# Design review: a helical minibinder against RecX

A tryptophan on a strand, with a phenylalanine and several loops nearby, marks this site on the regulatory protein RecX from unclassified Chloroflexota. The starting binder has 68 residues and meets the site with two helices.

Target sequence, possibly a single domain: MQENSEGLLDNDETILVMVHKRIRKRAGYDLDSEDITRALGELGYPLTEDEVLEGLGHLKREGYIRAFEDTDETVRRNPRIVRYWGLEITPEGAMKAIDLMNQFRYGA

Starting binder: SEALREVAREGRELLEQVQRRAARLPETVAEAGPGSPEAEEATRQFRAFLRRARSFMERKTVQALREQ

Predicted starting complex, target first:
């Protein structure tokens, strides 16, 4: 199961809902990709850190979140992202997360 | 240079987030009660975010200068 009708992967949807929930609970905190990975694991939805990074990248590209990217400082060419931080949700992302939560409640 | 222009863009975006967080802090403090443990924690978290933001921009600037 790779994509839904909105063009997002299943992981992307789960991650977006988690970002939305965590921002509401953690007002003022600097939420990062490690926090998201931990939160998903605590809820029994274990994704690897790489899977979370990939999903956050997709969400950022699609305009659902804002984030800053930490890269590996030891790599000078094509550095890979090792962390997203300063996570925020856009209005579009919040609306999407709410829609997804409603779908999960009624479309099971 | 192109690398330094990207750092400047990132700096502008980060400043915007700092401004959003700063604007929300008085509301958070008012809701929690000024002087409450929750209000003090919100203030500490904002200061921690500023320190992280500064460190991030310093690292990005160094990286960009290395690429010149």
């Amino acid at each position: 199961m790779q994509e839904n009708s909105e063009g997002l992967l299943d992981n992307d949807e789960t991650i977006l809902v988690m970002v939305h929930k965590r921002i509401r609970k953690r007002a003022g905190y600097d939420l990062d990709s490690e926090d998201i990975t931990r939160a998903l694991g605590e809820l029994g939805y274990p994704l690897t850190e790489d899977e979370v990074l990939e999903g956050l990248g997709h969400l950022k590209r699609e305009g659902y979140i804002r984030a800053f990217e930490d890269t590996d400082e030891t790599v000078r060419r094509n550095p890979r992202i090792v962390r997203y931080w300063g996570l925020e949700i856009t209005p579009e992302g919040a609306m999407k997360a709410i829609d997804l939560m409603n779908q999960f409640r009624y479309g099971a | 240079s192109e690398a330094l222009r990207e750092v400047a863009r990132e700096g502008r975006e980060l400043l915007e987030q700092v401004q959003r967080r700063a604007a929300r802090l008085p509301e958070t403090v008012a809701e929690a009660g000024p002087g409450s443990p929750e209000a003090e924690e919100a203030t500490r978290q904002f200061r921690a975010f500023l320190r992280r933001a500064r460190s991030f921009m310093e690292r990005k600037t160094v990286q960009a200068l290395r690429e010149q």

All structures and outcomes here are computed, with nothing measured in a lab. Each variant is built on the baseline, the best design so far. Residues labelled RecX belong to the target, and all others to the binder.

1. If the binder undergoes F56L+R66Q, its complex is predicted to form far less readily. F56 on helix 2 rests against RecX F68 and W85, while R66 has no lasting contact. The variant cannot be placed reliably on the target, so lost aromatic packing is only a plausible cause. The start remains the baseline.

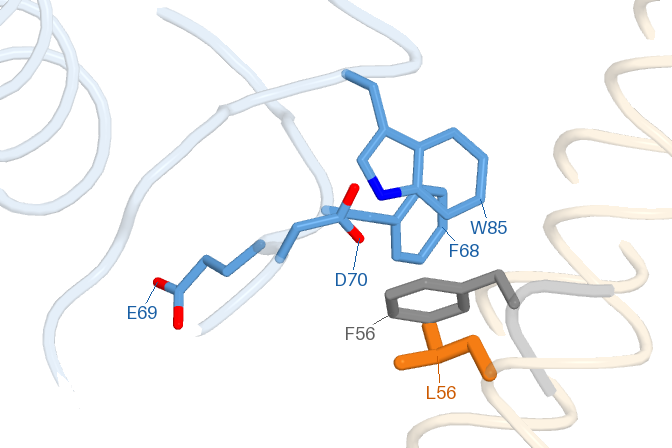
F56L beside RecX F68, E69, D70 and W85, with the old side chain gray, the new one orange and target residues blue. Throughout, dashed lines are the polar contacts of just the one model drawn; only those that persist from model to model count as bonds in the text.

2. For L25F+R47V, predicted binding holds about level. Neither position 25 on helix 1 nor position 47 on helix 2 engages the target steadily, before or after, which probably explains the tolerance. Neither mutation is kept.

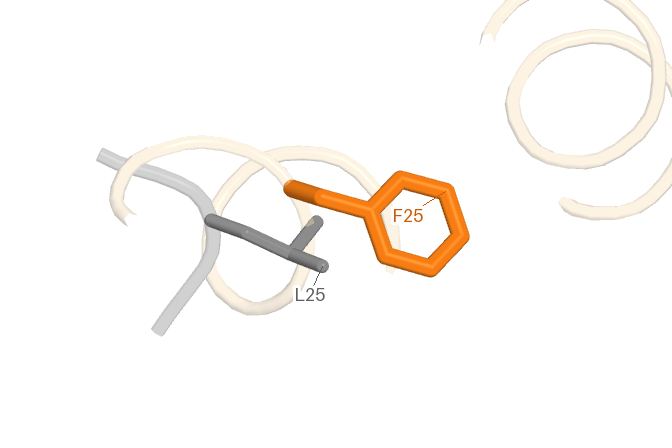
L25F, with no target residue near enough to draw.

3. The expectation is that F56I+R59K greatly weakens binding. K59 preserves the arginine's salt bridges to RecX D70 and E73. I56 still meets RecX W85 but trades RecX F68 for RecX D70, a poor partner for a hydrocarbon side chain. That trade may outweigh contacts gained nearby, though neither mutation is tested alone. Both are dropped.

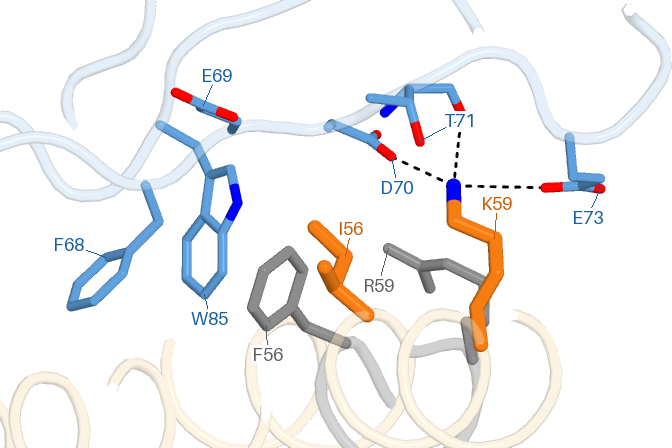
F56I+R59K among RecX F68, D70, E73 and W85.

4. As for Q45W+F56V, the modelled binder holds the target about as tightly as the baseline, which stays. V56 keeps RecX W85 and loses RecX F68. Meanwhile W45 on helix 2 spreads along the RecX loop from R26 to Y29, where glutamine reaches only the tyrosine. Broader loop packing may compensate for the missing phenyl ring.

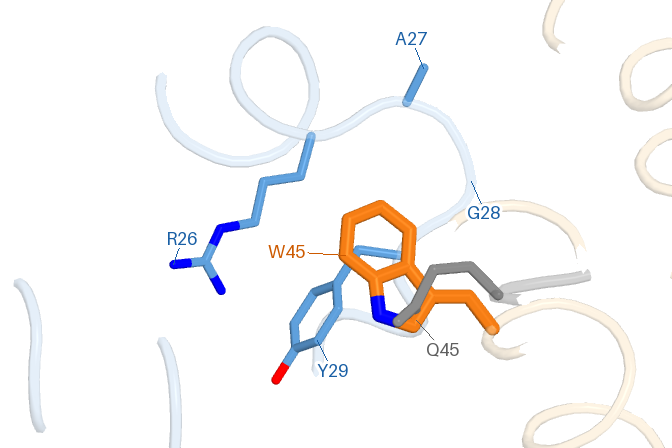
Q45W beside RecX R26, A27, G28 and Y29.

5. Assuming the binder acquires L14M+Q17N, the computed complex is about as stable as before. On helix 1, methionine takes over leucine's packing against RecX F68 and W85. Asparagine retains the hydrogen bond to the RecX G86 backbone and bonds to RecX E88. These conservative changes seem to do much the same job, and are not carried forward.

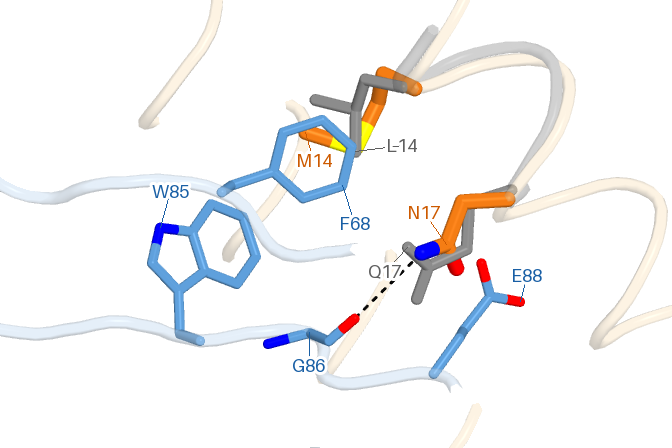
L14M+Q17N with RecX F68, W85, G86 and E88.

6. If the binder takes on T28V+A42Q, the complex is predicted to form more readily. Neither original residue has a steady target contact. Now V28 on helix 1 leans on RecX K25, while Q42 on helix 2 hydrogen-bonds to the backbone of RecX K25 and G28 and lies against RecX R26 and Y29. An amide suits exposed loop backbone, and E41 and F46 also gain loop contacts. The pair probably helps by extending the interface, and becomes part of the baseline.

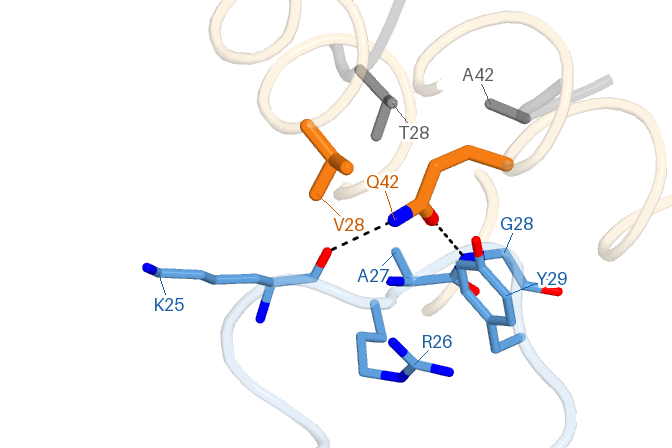
T28V+A42Q along the RecX segment from K25 to Y29.

7. With Q17Y+E41Q, predicted binding worsens sharply. Y17 gains a hydrogen bond to RecX D30 but gives up the RecX G86 backbone bond, and Q41 only grazes RecX Y29, where glutamate packs. The loop bonds of R21 rearrange, and Q42 loses its bond to RecX G28, suggesting that the bulky ring may disturb the fit. The baseline stands.

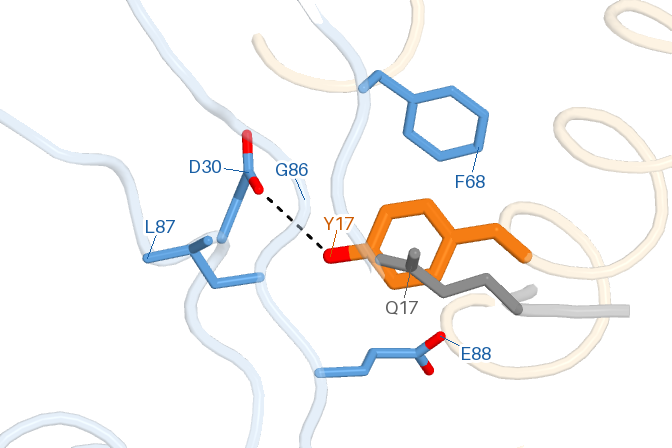
Q17Y near RecX D30, F68, G86 and E88.

8. R21Q+F49H is expected to weaken binding greatly. R21 on helix 1 hydrogen-bonds to the backbone of RecX A27 and Y29, and of these glutamine keeps contact only with the tyrosine. H49 on helix 2 still lies against RecX D30 and W85 and adds a bond to the aspartate. Shorter reach at 21 or a more polar ring at 49 could be responsible. Neither is retained.

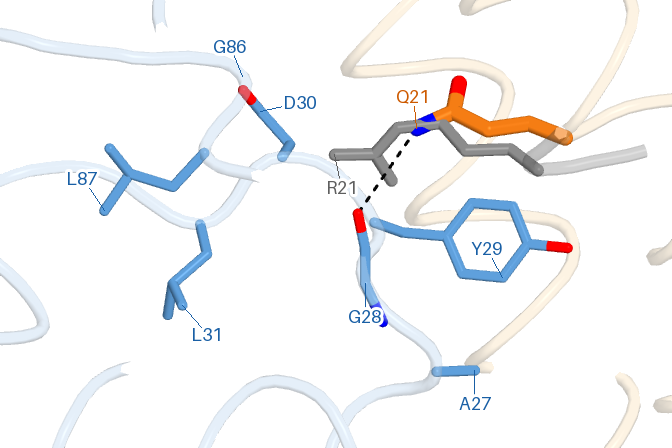
R21Q with RecX A27, G28, Y29, D30 and G86.

9. Regarding Q42I+F46W, the binder is modelled to hold the target more loosely. Isoleucine cannot make glutamine's side-chain hydrogen bonds and scarcely reaches RecX Y29. W46 on helix 2 settles against that tyrosine, giving up the packing and backbone bond that F46 makes with RecX G28. Both plausibly loosen the hold on the loop backbone, and both are discarded.

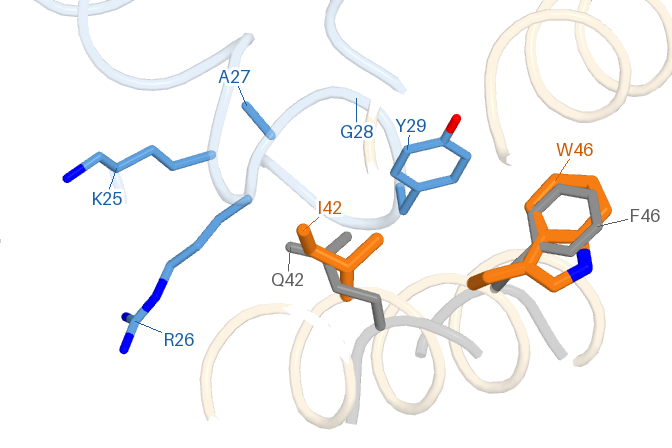
Q42I+F46W beside the RecX segment from K25 to Y29.

10. Given Q17L+R24F, the complex is predicted to be less stable. Leucine fits against RecX F68, G86 and E88 but has no polar group to replace glutamine's backbone bond. Further along helix 1, R24 rests on RecX A27, whereas F24 only brushes the loop. Either loss could matter, and the baseline is unchanged.

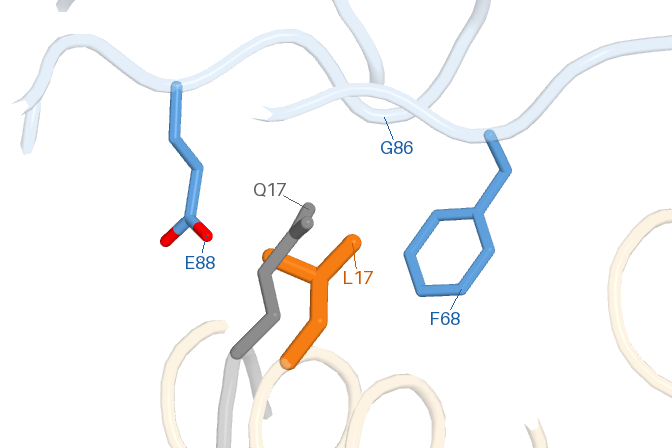
Q17L beside RecX F68, G86 and E88.

11. If the binder undergoes F46I+F49Y, the complex is expected to form much less readily. I46 loses the contact with RecX G28, while Y49 keeps phenylalanine's partners, RecX D30 and W85. A flat ring may cover glycine better than a branched side chain does, though a cost from the new hydroxyl cannot be excluded. The pair is set aside.

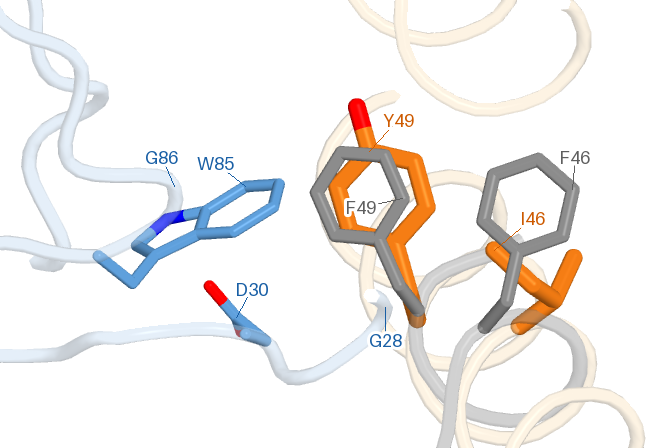
F46I+F49Y with RecX G28, D30, W85 and G86.

12. In the case of E38K+F46Y, computed binding worsens. Y46 preserves the contacts with RecX G28. The clearer change is at position 38 on helix 2, where glutamate hydrogen-bonds to RecX Y29 and lysine makes no lasting contact. E41 also leaves that tyrosine, so a poorer hold on it is a likely cause. Neither mutation is kept.

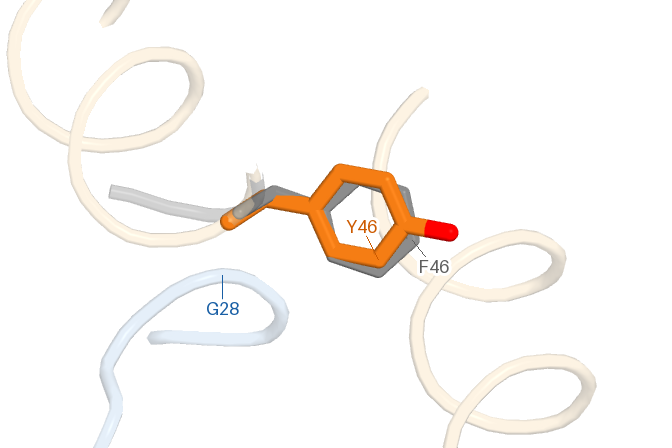
F46Y next to RecX G28.

13. The prediction is that R21Y+F56V weakens binding greatly. Y21 bonds to the RecX G28 backbone in place of arginine's bonds to RecX A27 and Y29, while Q42 and F46 lose their bonds to that glycine. V56 again loses RecX F68, this time without W45 as possible compensation. Both parts of the interface appear to suffer, and the baseline stays.

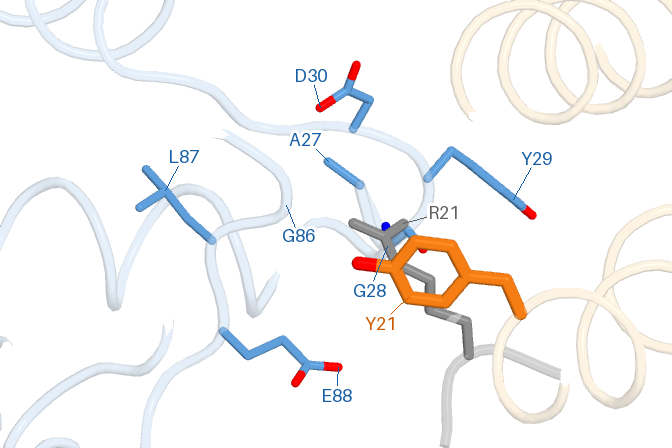
R21Y among RecX A27, G28, Y29 and G86.

14. As for E13H+E38V, the modelled binder holds the target more loosely. H13 on helix 1 contacts RecX F68 as glutamate does, but valine cannot supply the hydrogen bond to RecX Y29. Together with variant 12, this points toward E38 without isolating it. Both mutations are dropped.

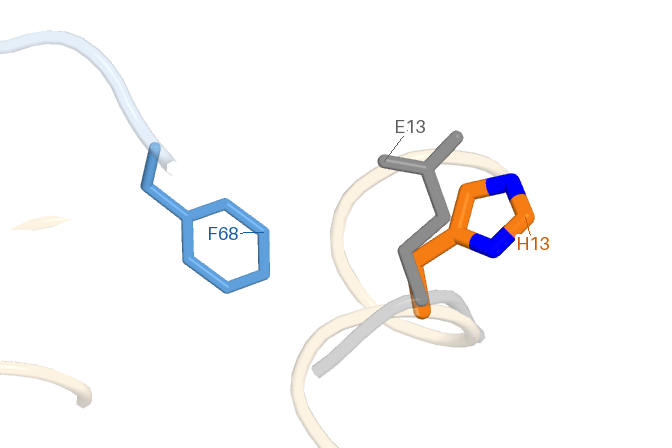
E13H next to RecX F68.

15. Assuming the binder acquires Q17S+R24Q, the complex is predicted to be more stable. Serine releases the RecX G86 backbone, bonds to RecX E88 and touches RecX F68, while Q24 keeps the contact with RecX A27. R21 now bonds to RecX G86, F49 packs there too, and E31 forms a salt bridge with RecX K25, although L14 loses RecX W85. A small residue at 17 may leave its neighbours room to settle. Both mutations enter the baseline.

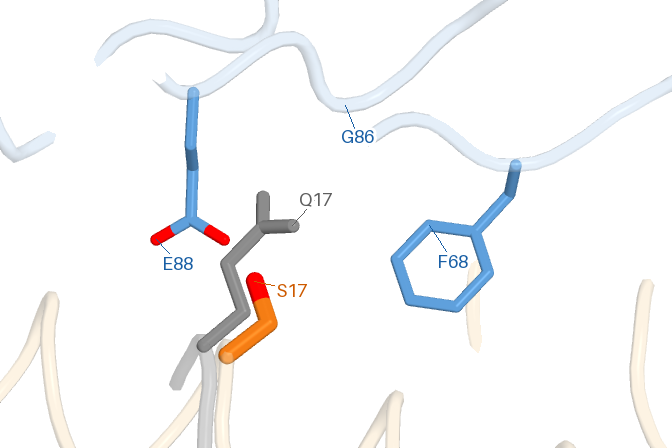
Q17S with RecX F68, G86 and E88.

16. If the binder takes on E31D+E41Y, the complex is expected to form far less readily. Aspartate, a carbon shorter, apparently cannot reach RecX K25 from helix 1, and both salt bridge and packing disappear. Y41 only skims RecX Y29, while E38 loses its bond to that residue and Q42 its bond to RecX K25. Either mutation could unsettle the loop contacts, and neither is retained.

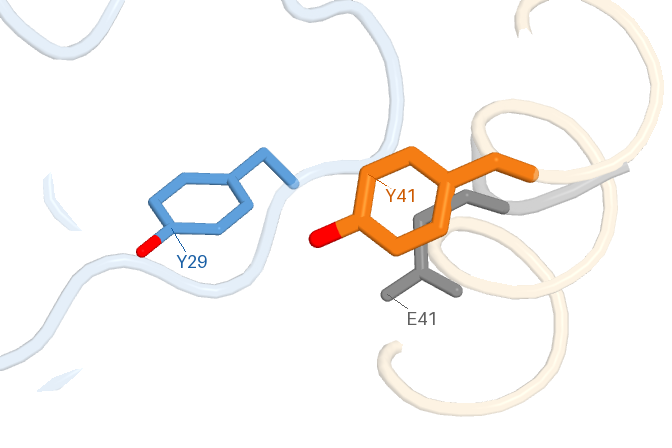
E41Y beside RecX Y29.

17. With L14M+R21S, predicted binding worsens greatly. M14 regains RecX W85, but serine loses all of arginine's bonds to the backbone of RecX A27, Y29 and G86, and Q24 and V28 lose their loop packing. Since L14M is tolerated in variant 5, albeit in a different setting, R21S is the likelier cause. The baseline stands.

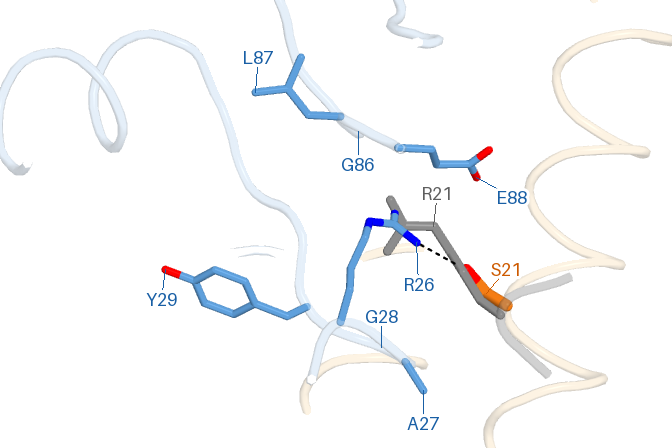
R21S among RecX A27, Y29, G86 and E88.

The best design carries T28V+A42Q and Q17S+R24Q. It is predicted to bind far better than the start, with a confidently modelled interface.

Final binder: SEALREVAREGRELLESVQRRAAQLPEVVAEAGPGSPEAEEQTRQFRAFLRRARSFMERKTVQALREQ

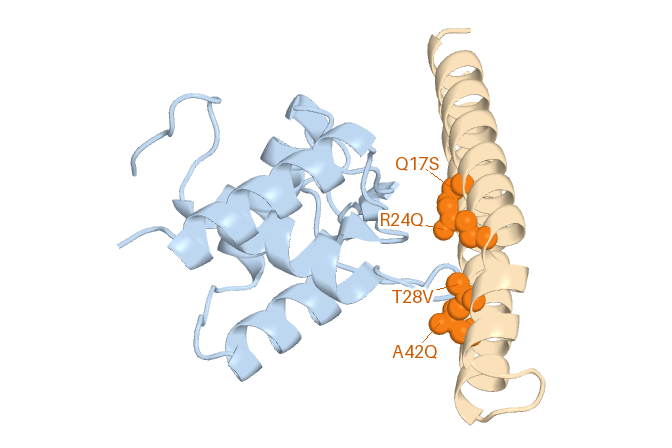
The whole final complex, with RecX pale blue, the binder pale orange and side chains that differ from the start as orange spheres.

The predictions favor a binder that covers the aromatic strand residues and also grips the RecX loop from K25 to Y29, though paired mutations make each positional preference an inference. On the strands, L14 and F56 cover RecX F68, while F49 and F56 cover RecX W85. Arginines at 20, 52 and 59 pair with the surrounding acidic residues. The loop appears to want a long hydrogen-bond donor at 21, an amide at 42, a phenyl ring at 46 and a small hydrophobic residue at 28, with glutamates at 31, 38 and 41 reaching RecX K25 and Y29. Position 17 fares best small and polar, alongside Q24. The predictions argue against replacing R21, placing bulky or nonpolar residues at 17, making the ring at 49 more polar, removing hydrogen bonds to the loop, or shrinking F56 without added packing elsewhere.